Side-chain edits in a minibinder against a gamma-glutamylcyclotransferase AIG2-like domain-containing protein

The starting design was a 64-residue minibinder that rested two helices against its target, a gamma-glutamylcyclotransferase AIG2-like domain-containing protein. All structures and effects on binding described here were computed, not measured.

Target sequence: MTQSQSFTILLFSYGTLQDKAVQLANFGRELTGQADQMIGYKQSYVEITDPQVLAESGKTHHPIISPSADLNDTVSGAVYQITPQELAAADAYEVSDYKRIAVGLASGLTAWVYVEA

Starting binder sequence: NKTASEEQFEAAVEAFIEYLTLYIRYGKSIRRNGGSKKEERLLRRYRSRAIIFYEKIIAFLASQ

A model of the two together, with the target as the first chain:
Amino acid sequence: MTQSQSFTILLFSYGTLQDKAVQLANFGRELTGQADQMIGYKQSYVEITDPQVLAESGKTHHPIISPSADLNDTVSGAVYQITPQELAAADAYEVSDYKRIAVGLASGLTAWVYVEA
Amino acid sequence: NKTASEEQFEAAVEAFIEYLTLYIRYGKSIRRNGGSKKEERLLRRYRSRAIIFYEKIIAFLASQ
């Protein structure tokens, strides 16, 4: 047992928080993640359809996830160990249009994830 | 040989530019095409992210 260690917070990301540049900007460090899956969820996208925006931005899709009745549906991503301060930074980054819920992952871990409110 | 603080600053600058650019370009699209509520929420999210990274930039500069 490590000395006086607080709870380890687990965060699952299927989106931009997996990007090392985003991690460095938000947290001041790159995170080490483990590949994992949300079971019983499916991924879809908010499409950017304006051709000018697509040509200029290079971004075509913004992922969203929703529950699925088919347990064979999964959403792939990564799980990260983070501090409470880093969780607060992630809350700010994901802004008020997302809510944070706890989910069981395919690995057996329980982690926080951001979903559309 | 950059410090961790300098690396975070540079990453925040790049993230700020990216989200501000998205905010500007999506704003043009919404003005041109009319925006759904979903698209307007996404535009506000880009603005909020740009502001967060702007604040990190300012905090770093103030600490120099």
């Amino acid at each position: 047992m490590t000395q006086s260690q607080s709870f380890t917070i687990l965060l699952f990301s299927y989106g931009t928080l997996q990007d090392k540049a985003v991690q460095l900007a938000n947290f001041g460090r790159e995170l080490t993640g483990q590949a994992d899956q949300m079971i019983g969820y499916k991924q879809s996208y908010v499409e950017i359809t304006d051709p000018q925006v697509l040509a200029e931005s290079g971004k075509t899709h913004h992922p969203i996830i929703s529950p699925s009745a088919d347990l064979n549906d999964t959403v792939s991503g990564a799980v990260y160990q983070i501090t409470p301060q880093e969780l607060a930074a992630a809350d700010a980054y994901e802004v008020s249009d997302y809510k944070r819920i706890a989910v069981g992952l395919a690995s057996g871990l329980t982690a926080w994830v951001y979903v559309e409110a | 040989n950059k410090t961790a603080s300098e690396e975070q600053f540079e990453a925040a600058v790049e993230a700020f530019i990216e989200y501000l650019t998205l905010y500007i370009r999506y704003g043009k699209s919404i003005r041109r095409n009319g925006g759904s509520k979903k698209e307007e929420r996404l535009l506000r999210r880009y603005r909020s992210r740009a502001i967060i990274f702007y604040e990190k930039i300012i905090a770093f500069l103030a600490s120099q």

Early in the binder's first helix, Q8 and A11 lay against target L24, A25 and G28. Farther along, binder Y19 hydrogen-bonded to target Y93, and binder R25 and R32 formed salt bridges with target E56 and D50. On the second helix, L42 and Y46 met target H62, R45 reached target Y98, and R49, I52 and F53 gathered around target A92, Y93 and E94. Each mutant was made from, and compared with, the best design so far, called the reference.

Mutant 1. R32Y with F53A was, in sum, a large predicted setback. In the reference, binder R32 paired with target D50, while the ring of binder F53 lay against target A25, N26 and Y93. The mutant could not be placed reliably on the target. Alanine probably left a gap where the ring had been, but this pair could not separate the effects of the two edits.

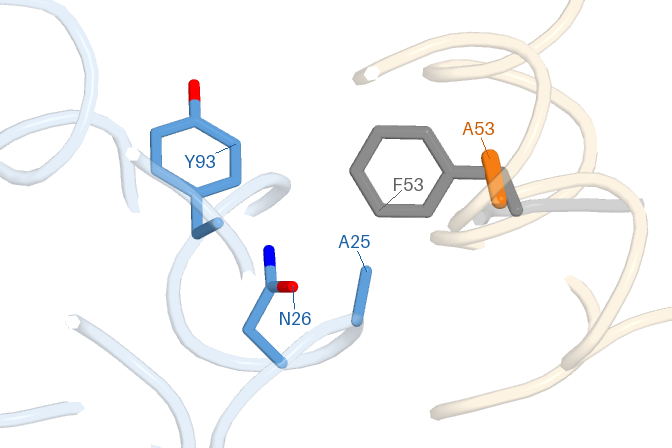
Close-up of F53A with target A25, N26 and Y93, showing the old side chain in gray, the new one in orange and target residues in blue. These views use one predicted model apiece and draw its polar contacts as dashes; the text counts only contacts that most of the models share.

Mutant 2. Following Q8Y and R32K, the binder was predicted to bind far more weakly. Binder Q8 had hydrogen-bonded to the backbone of target A25 and rested against A25 and G28. Lysine kept the positive charge that had faced target D50, which made the bulky tyrosine the likelier cause, although there was no trustworthy model of the complex to inspect.

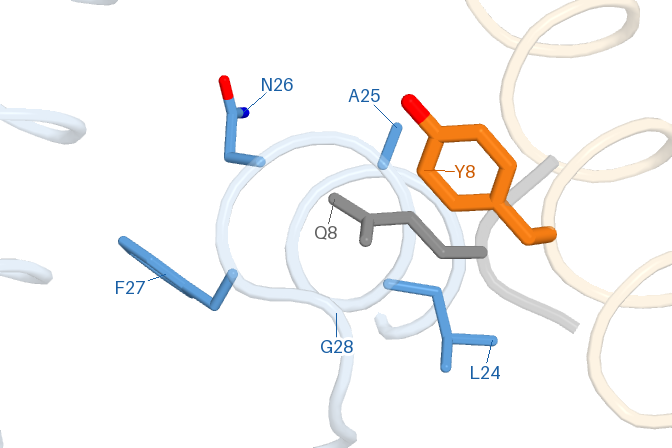
Close-up of Q8Y beside target L24, A25, N26, F27 and G28.

Mutant 3. For Q8Y alone, the computed effect on binding was strongly unfavorable. Again the binder found no dependable placement, so this edit was enough to do the damage without R32K. A slim, flexible glutamine can offer its amide to exposed backbone, whereas a rigid ring probably could not make the same approach to target A25.

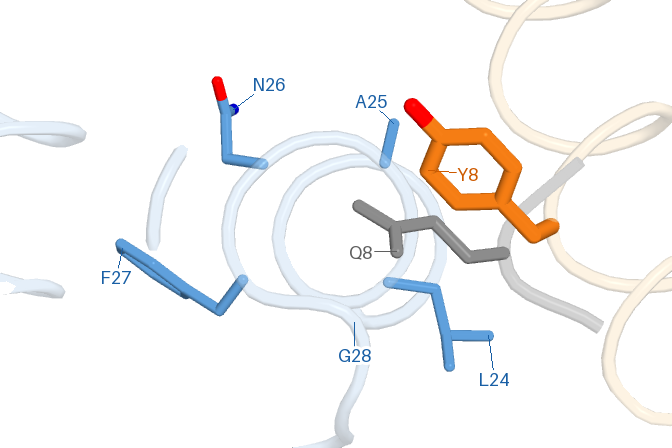
The Q8Y edit, with the target stretch from L24 to G28.

Mutant 4. R49V made predicted binding much weaker. From the second helix, the arginine had lain along target Y93, hydrogen-bonded to its backbone and formed a salt bridge with target E94. The mutant's position on the target was uncertain, but valine has neither the reach nor the polar groups for those interactions, which plausibly explained the loss.

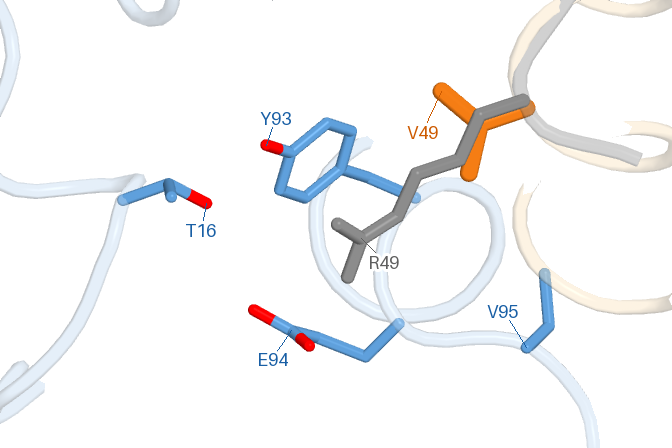
R49V near target T16, Y93, E94 and V95, with the mutant laid onto the earlier design's pose.

Mutant 5. With E18K, predicted affinity improved over the reference. This first-helix glutamate had only grazed target K59, and the new lysine made no lasting contact with the target. The contacts did not explain the gain. E18K was carried forward in the new reference.

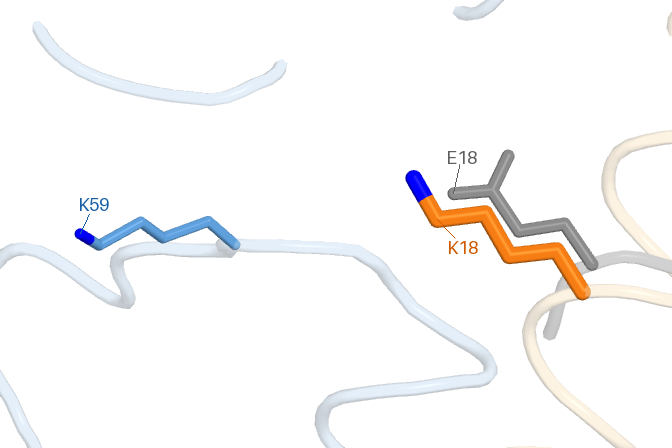
Close-up of E18K with target K59.

Mutant 6. The L42S edit severely compromised modelled affinity for the target. Binder L42, on the second helix, had leaned against the ring of target H62, and with serine there the complex was no longer well defined. A small polar side chain presumably could not supply the nonpolar surface that this patch favored.

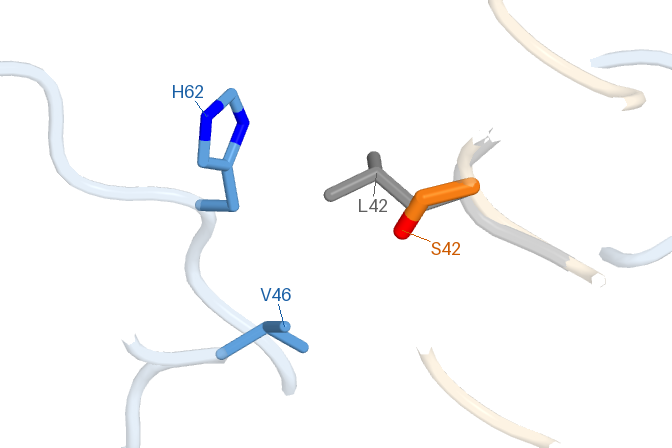
L42S beside target V46 and H62, with the mutant superimposed on the earlier design's pose.

Mutant 7. I52L amounted to a predicted improvement. Isoleucine at this second-helix position had contacted target A92, while leucine reached both A92 and Y93. Binder Y19 also settled against target Y93, though binder K56 drew back from target A25. Leucine is the same size as isoleucine but branches farther from the backbone, which may have fitted it better to the target tyrosine. The reference now carried E18K and I52L.

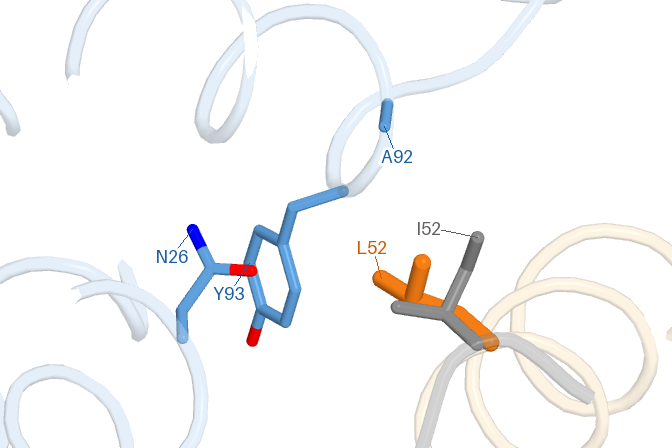
Close-up of I52L with target N26, A92 and Y93.

Mutant 8. Following Y19F, the binder was expected to hold the target more weakly. The ring still lay against target Y93, but removing the hydroxyl removed its hydrogen bond to that residue. Binder R49 lost a hydrogen bond to the same tyrosine. New contacts from binder K38 to target I64 and binder R45 to target E94 apparently did not compensate, suggesting that the polar network around target Y93 mattered.

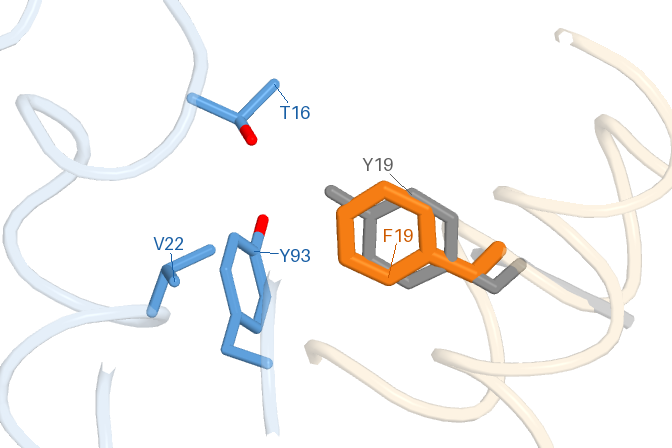
The Y19F edit among target T16, V22 and Y93.

Mutant 9. For K38S, the modelled effect on binding was unfavorable. This second-helix lysine had brushed target V46, I64 and E116, whereas serine only skimmed V46. On the first helix, R25 loosened from target E56 as T21 and L22 moved against it. A long, positive side chain may have suited the neighborhood of acidic target E116, but such faint contacts gave no firm explanation.

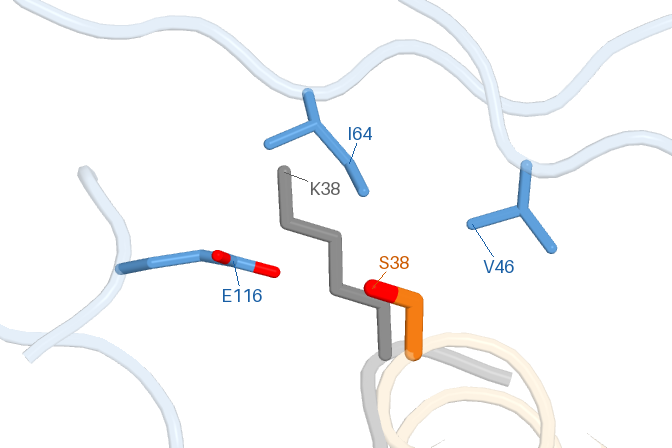
Close-up of K38S with target V46, I64 and E116.

Mutant 10. Q8I and R32P together made computed binding far weaker. Isoleucine touched target L24 and G28 but could not replace the hydrogen bond to the backbone of target A25. Proline gave up the salt bridge with target D50 and, lacking a backbone amide hydrogen, may also have disturbed the first helix. Either edit, or both, could have been responsible.

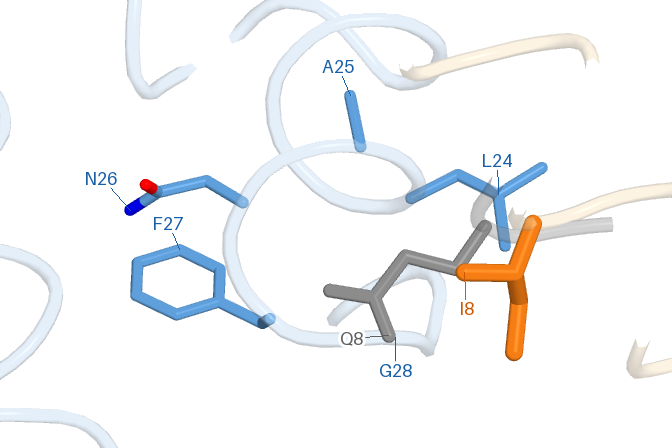
Close-up of Q8I beside target L24, A25, N26, F27 and G28.

Mutant 11. With L42Y, predicted affinity fell below that of the reference. Tyrosine contacted target V46 and H62, as leucine did in the reference, but hydrogen bonds were lost from binder R25 to target E56 and S57 and from binder N33 to target D50. The larger ring may have changed how the binder sat. Together with L42S, this suggested a preference for a medium-sized aliphatic side chain.

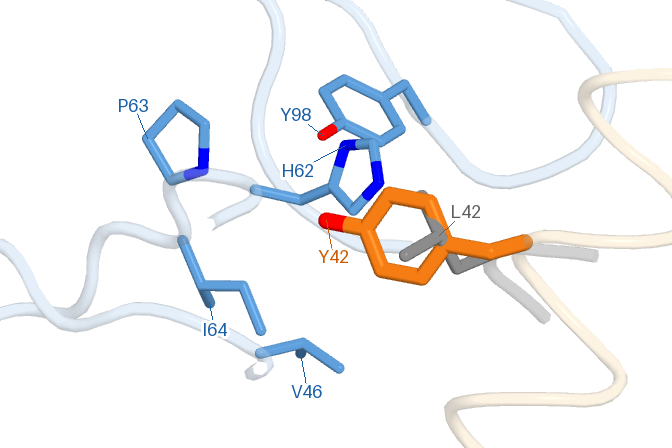
The L42Y edit with target V46, H62, P63, I64 and Y98.

Mutant 12. The Q8Y edit, now made alongside E18K and I52L, again sharply reduced predicted affinity. This time the complex could be examined: tyrosine touched target A25 but lacked both the backbone hydrogen bond and the contact with target G28. Gains elsewhere, including a hydrogen bond from binder Y19 to target T16, did not rescue it. This supported the inference that the position needed glutamine's particular shape and polarity.

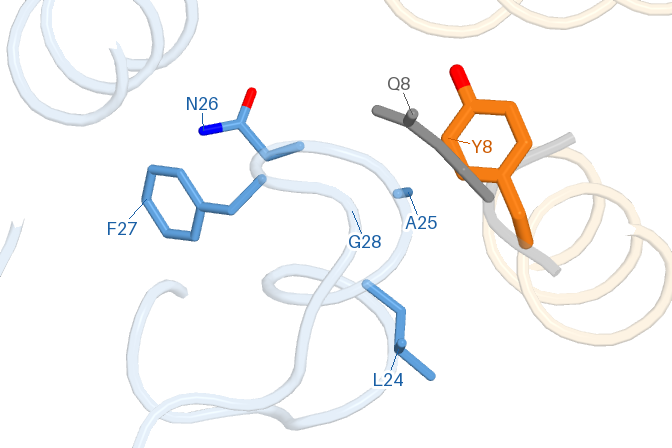
Q8Y shown against target residues L24 through G28.

Mutant 13. Taken together, Y26V and K56T were a major setback in the predictions. Binder Y26, on the first helix, had rested on target I48, while binder K56, on the second, had only brushed target A25 and N26. No reliable arrangement emerged for the mutant. Both new residues are shorter and beta-branched, a shape that helices tend to disfavor, so lost contact and weakened helices were both possible causes. Neither edit was tested alone.

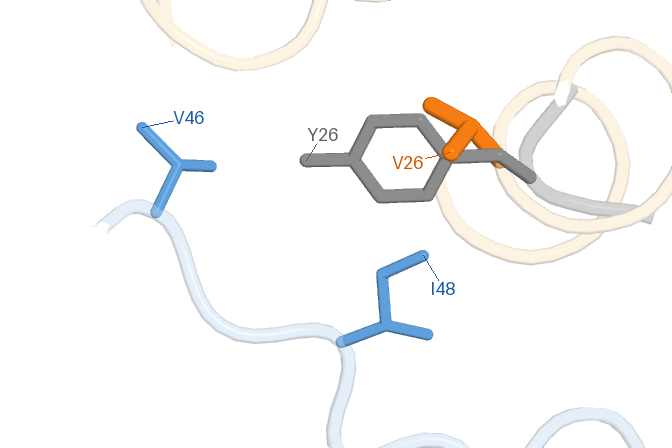
Y26V near target V46 and I48, with the mutant laid onto the earlier design's pose.

Mutant 14. Following R45Y, the binder was modelled as binding much more weakly. Arginine had lain against target Y98 and hydrogen-bonded to it. Tyrosine lost that bond and spread over target H62, V95 and Y98, while binder Y19 eased away from target Y93. Touching more of the target was no guarantee of a better fit, and the rigid ring may have been too broad for this site.

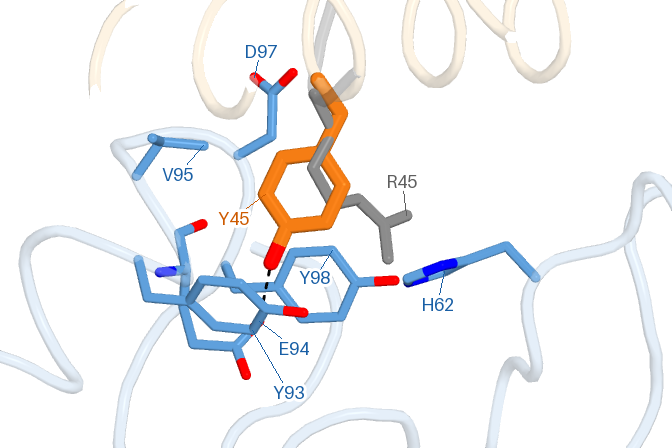
Close-up of R45Y with target H62, Y93, E94, V95, D97 and Y98.

Mutant 15. For R45M, the predicted effect on binding was roughly neutral. Methionine also lacked the hydrogen bond to target Y98, yet it lay against both H62 and Y98. The position therefore seemed to need a long, flexible side chain more than a charge or a hydrogen bond, which pointed to shape as the trouble with tyrosine. The reference kept R45.

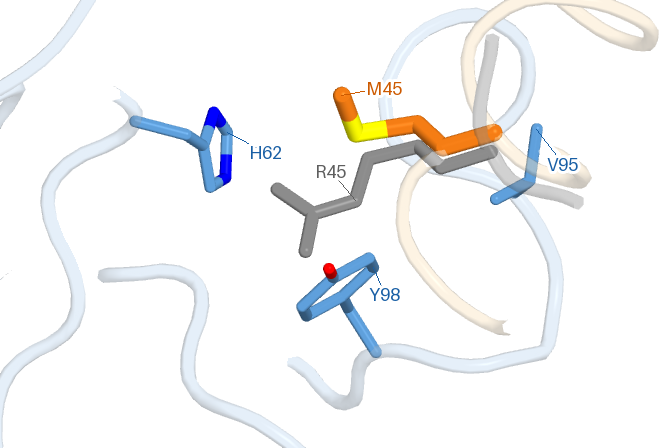
The R45M edit beside target H62, V95 and Y98.

Mutant 16. R32D left computed binding about the same. The salt bridge with target D50 disappeared, and aspartate made no persistent contact of its own. Binder T21 and L22 gained contacts around target E56 and S57, while binder R25 lost its hydrogen bonds there. Since even reversing the charge was tolerated, the bridge appeared dispensable. In hindsight, this cast more suspicion on F53A in mutant 1, and on Q8I or the proline itself in mutant 10. The reference kept R32.

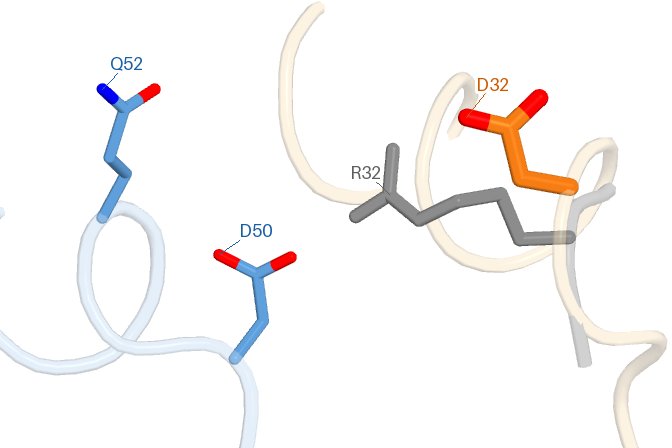
Close-up of R32D with target D50 and Q52.

Mutant 17. With R49L, predicted affinity dropped far below that of the reference. Leucine kept none of arginine's interactions with target Y93 and E94. The whole binder shifted, and even Q8, on the other helix, lost its hold on target A25 and G28. As both valine and leucine had fared badly, R49 appeared to anchor the binder through its length and its charged, hydrogen-bonding tip.

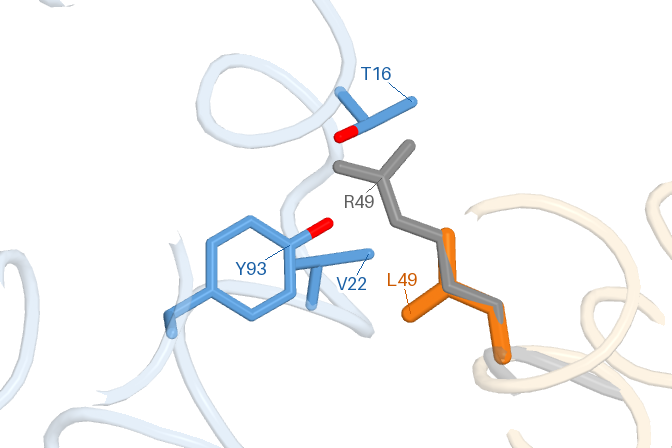
R49L near target T16, V22 and Y93, with the old binder laid onto the new pose.

Mutant 18. The F53N edit greatly weakened modelled affinity for the target. Phenylalanine had spanned target A25, N26 and Y93, and with asparagine the binder could not be positioned with any certainty. This single edit showed that the position mattered on its own. Consistent with the mutant carrying F53A, the site seemed to call for a large nonpolar side chain.

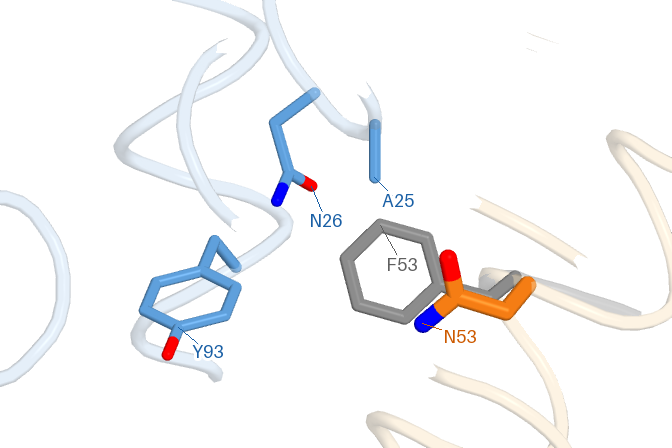
Close-up of F53N with target A25, N26 and Y93.

Mutant 19. A15L with L42I was, overall, a predicted improvement. On the first helix, A15 had scarcely reached target A25, whereas leucine extended to target V22. On the second, isoleucine preserved the contacts with target V46 and H62. Binder A11 and K56 gained contacts with target A21 and A25, respectively, although binder R25 lost hydrogen bonds. The added nonpolar contact at position 15 was a plausible source of the gain, but neither edit was isolated. Both were carried forward.

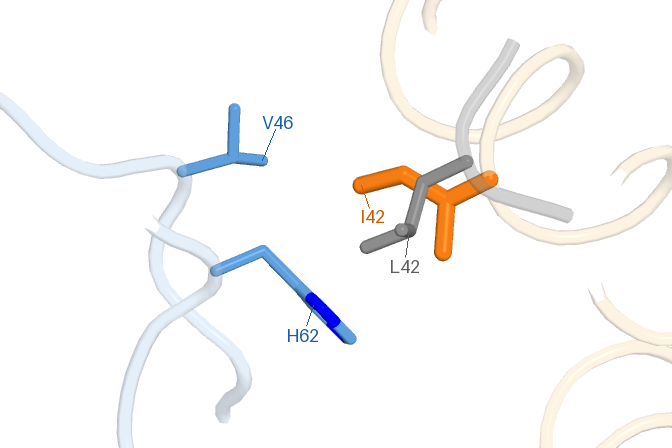
Close-up of L42I with target V46 and H62.

The best design in the series was mutant 19, which carried A15L, E18K, L42I and I52L. It ranked far above the starting design in predicted binding, and its interface was modelled with confidence.

Final binder sequence: NKTASEEQFEAAVELFIKYLTLYIRYGKSIRRNGGSKKEERILRRYRSRAILFYEKIIAFLASQ

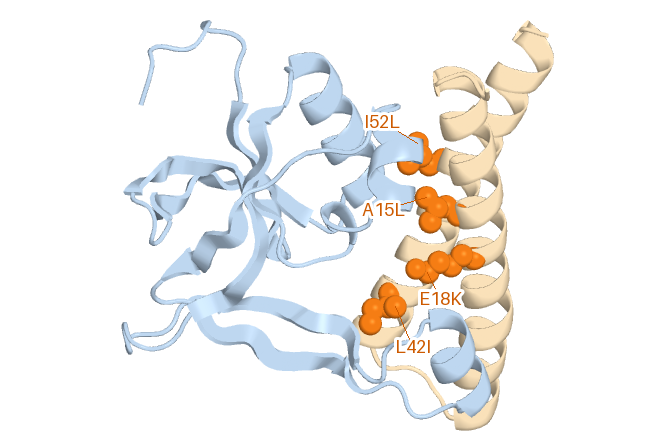
The whole final complex, with the target in pale blue, the binder in pale orange and the side chains that differ from the start as orange spheres.

Against this target, the predictions favored a binder that surrounded target Y93 and held on to the nearby helix containing target A25. On the binder, that meant arginine at 49 to engage target Y93 and E94, phenylalanine at 53 to span the two patches, and glutamine at 8 to bond with the backbone of target A25. Tyrosine was preferred to phenylalanine at binder position 19, and leucine to isoleucine at 52.

Elsewhere on the binder, the predictions favored leucine or isoleucine at 42 against target V46 and H62, and a flexible arginine or methionine at 45 against target Y98. Leucine at 15, facing target V22, was favored in combination with I42. Lysine did better than glutamate at 18 and serine at 38, for reasons the contacts left unclear, while the salt bridge from position 32 seemed optional. The predictions argued against tyrosine at 8, 42 or 45, small polar residues at 42 or 53, aliphatic replacements at 49, and the pairs Q8I with R32P and Y26V with K56T.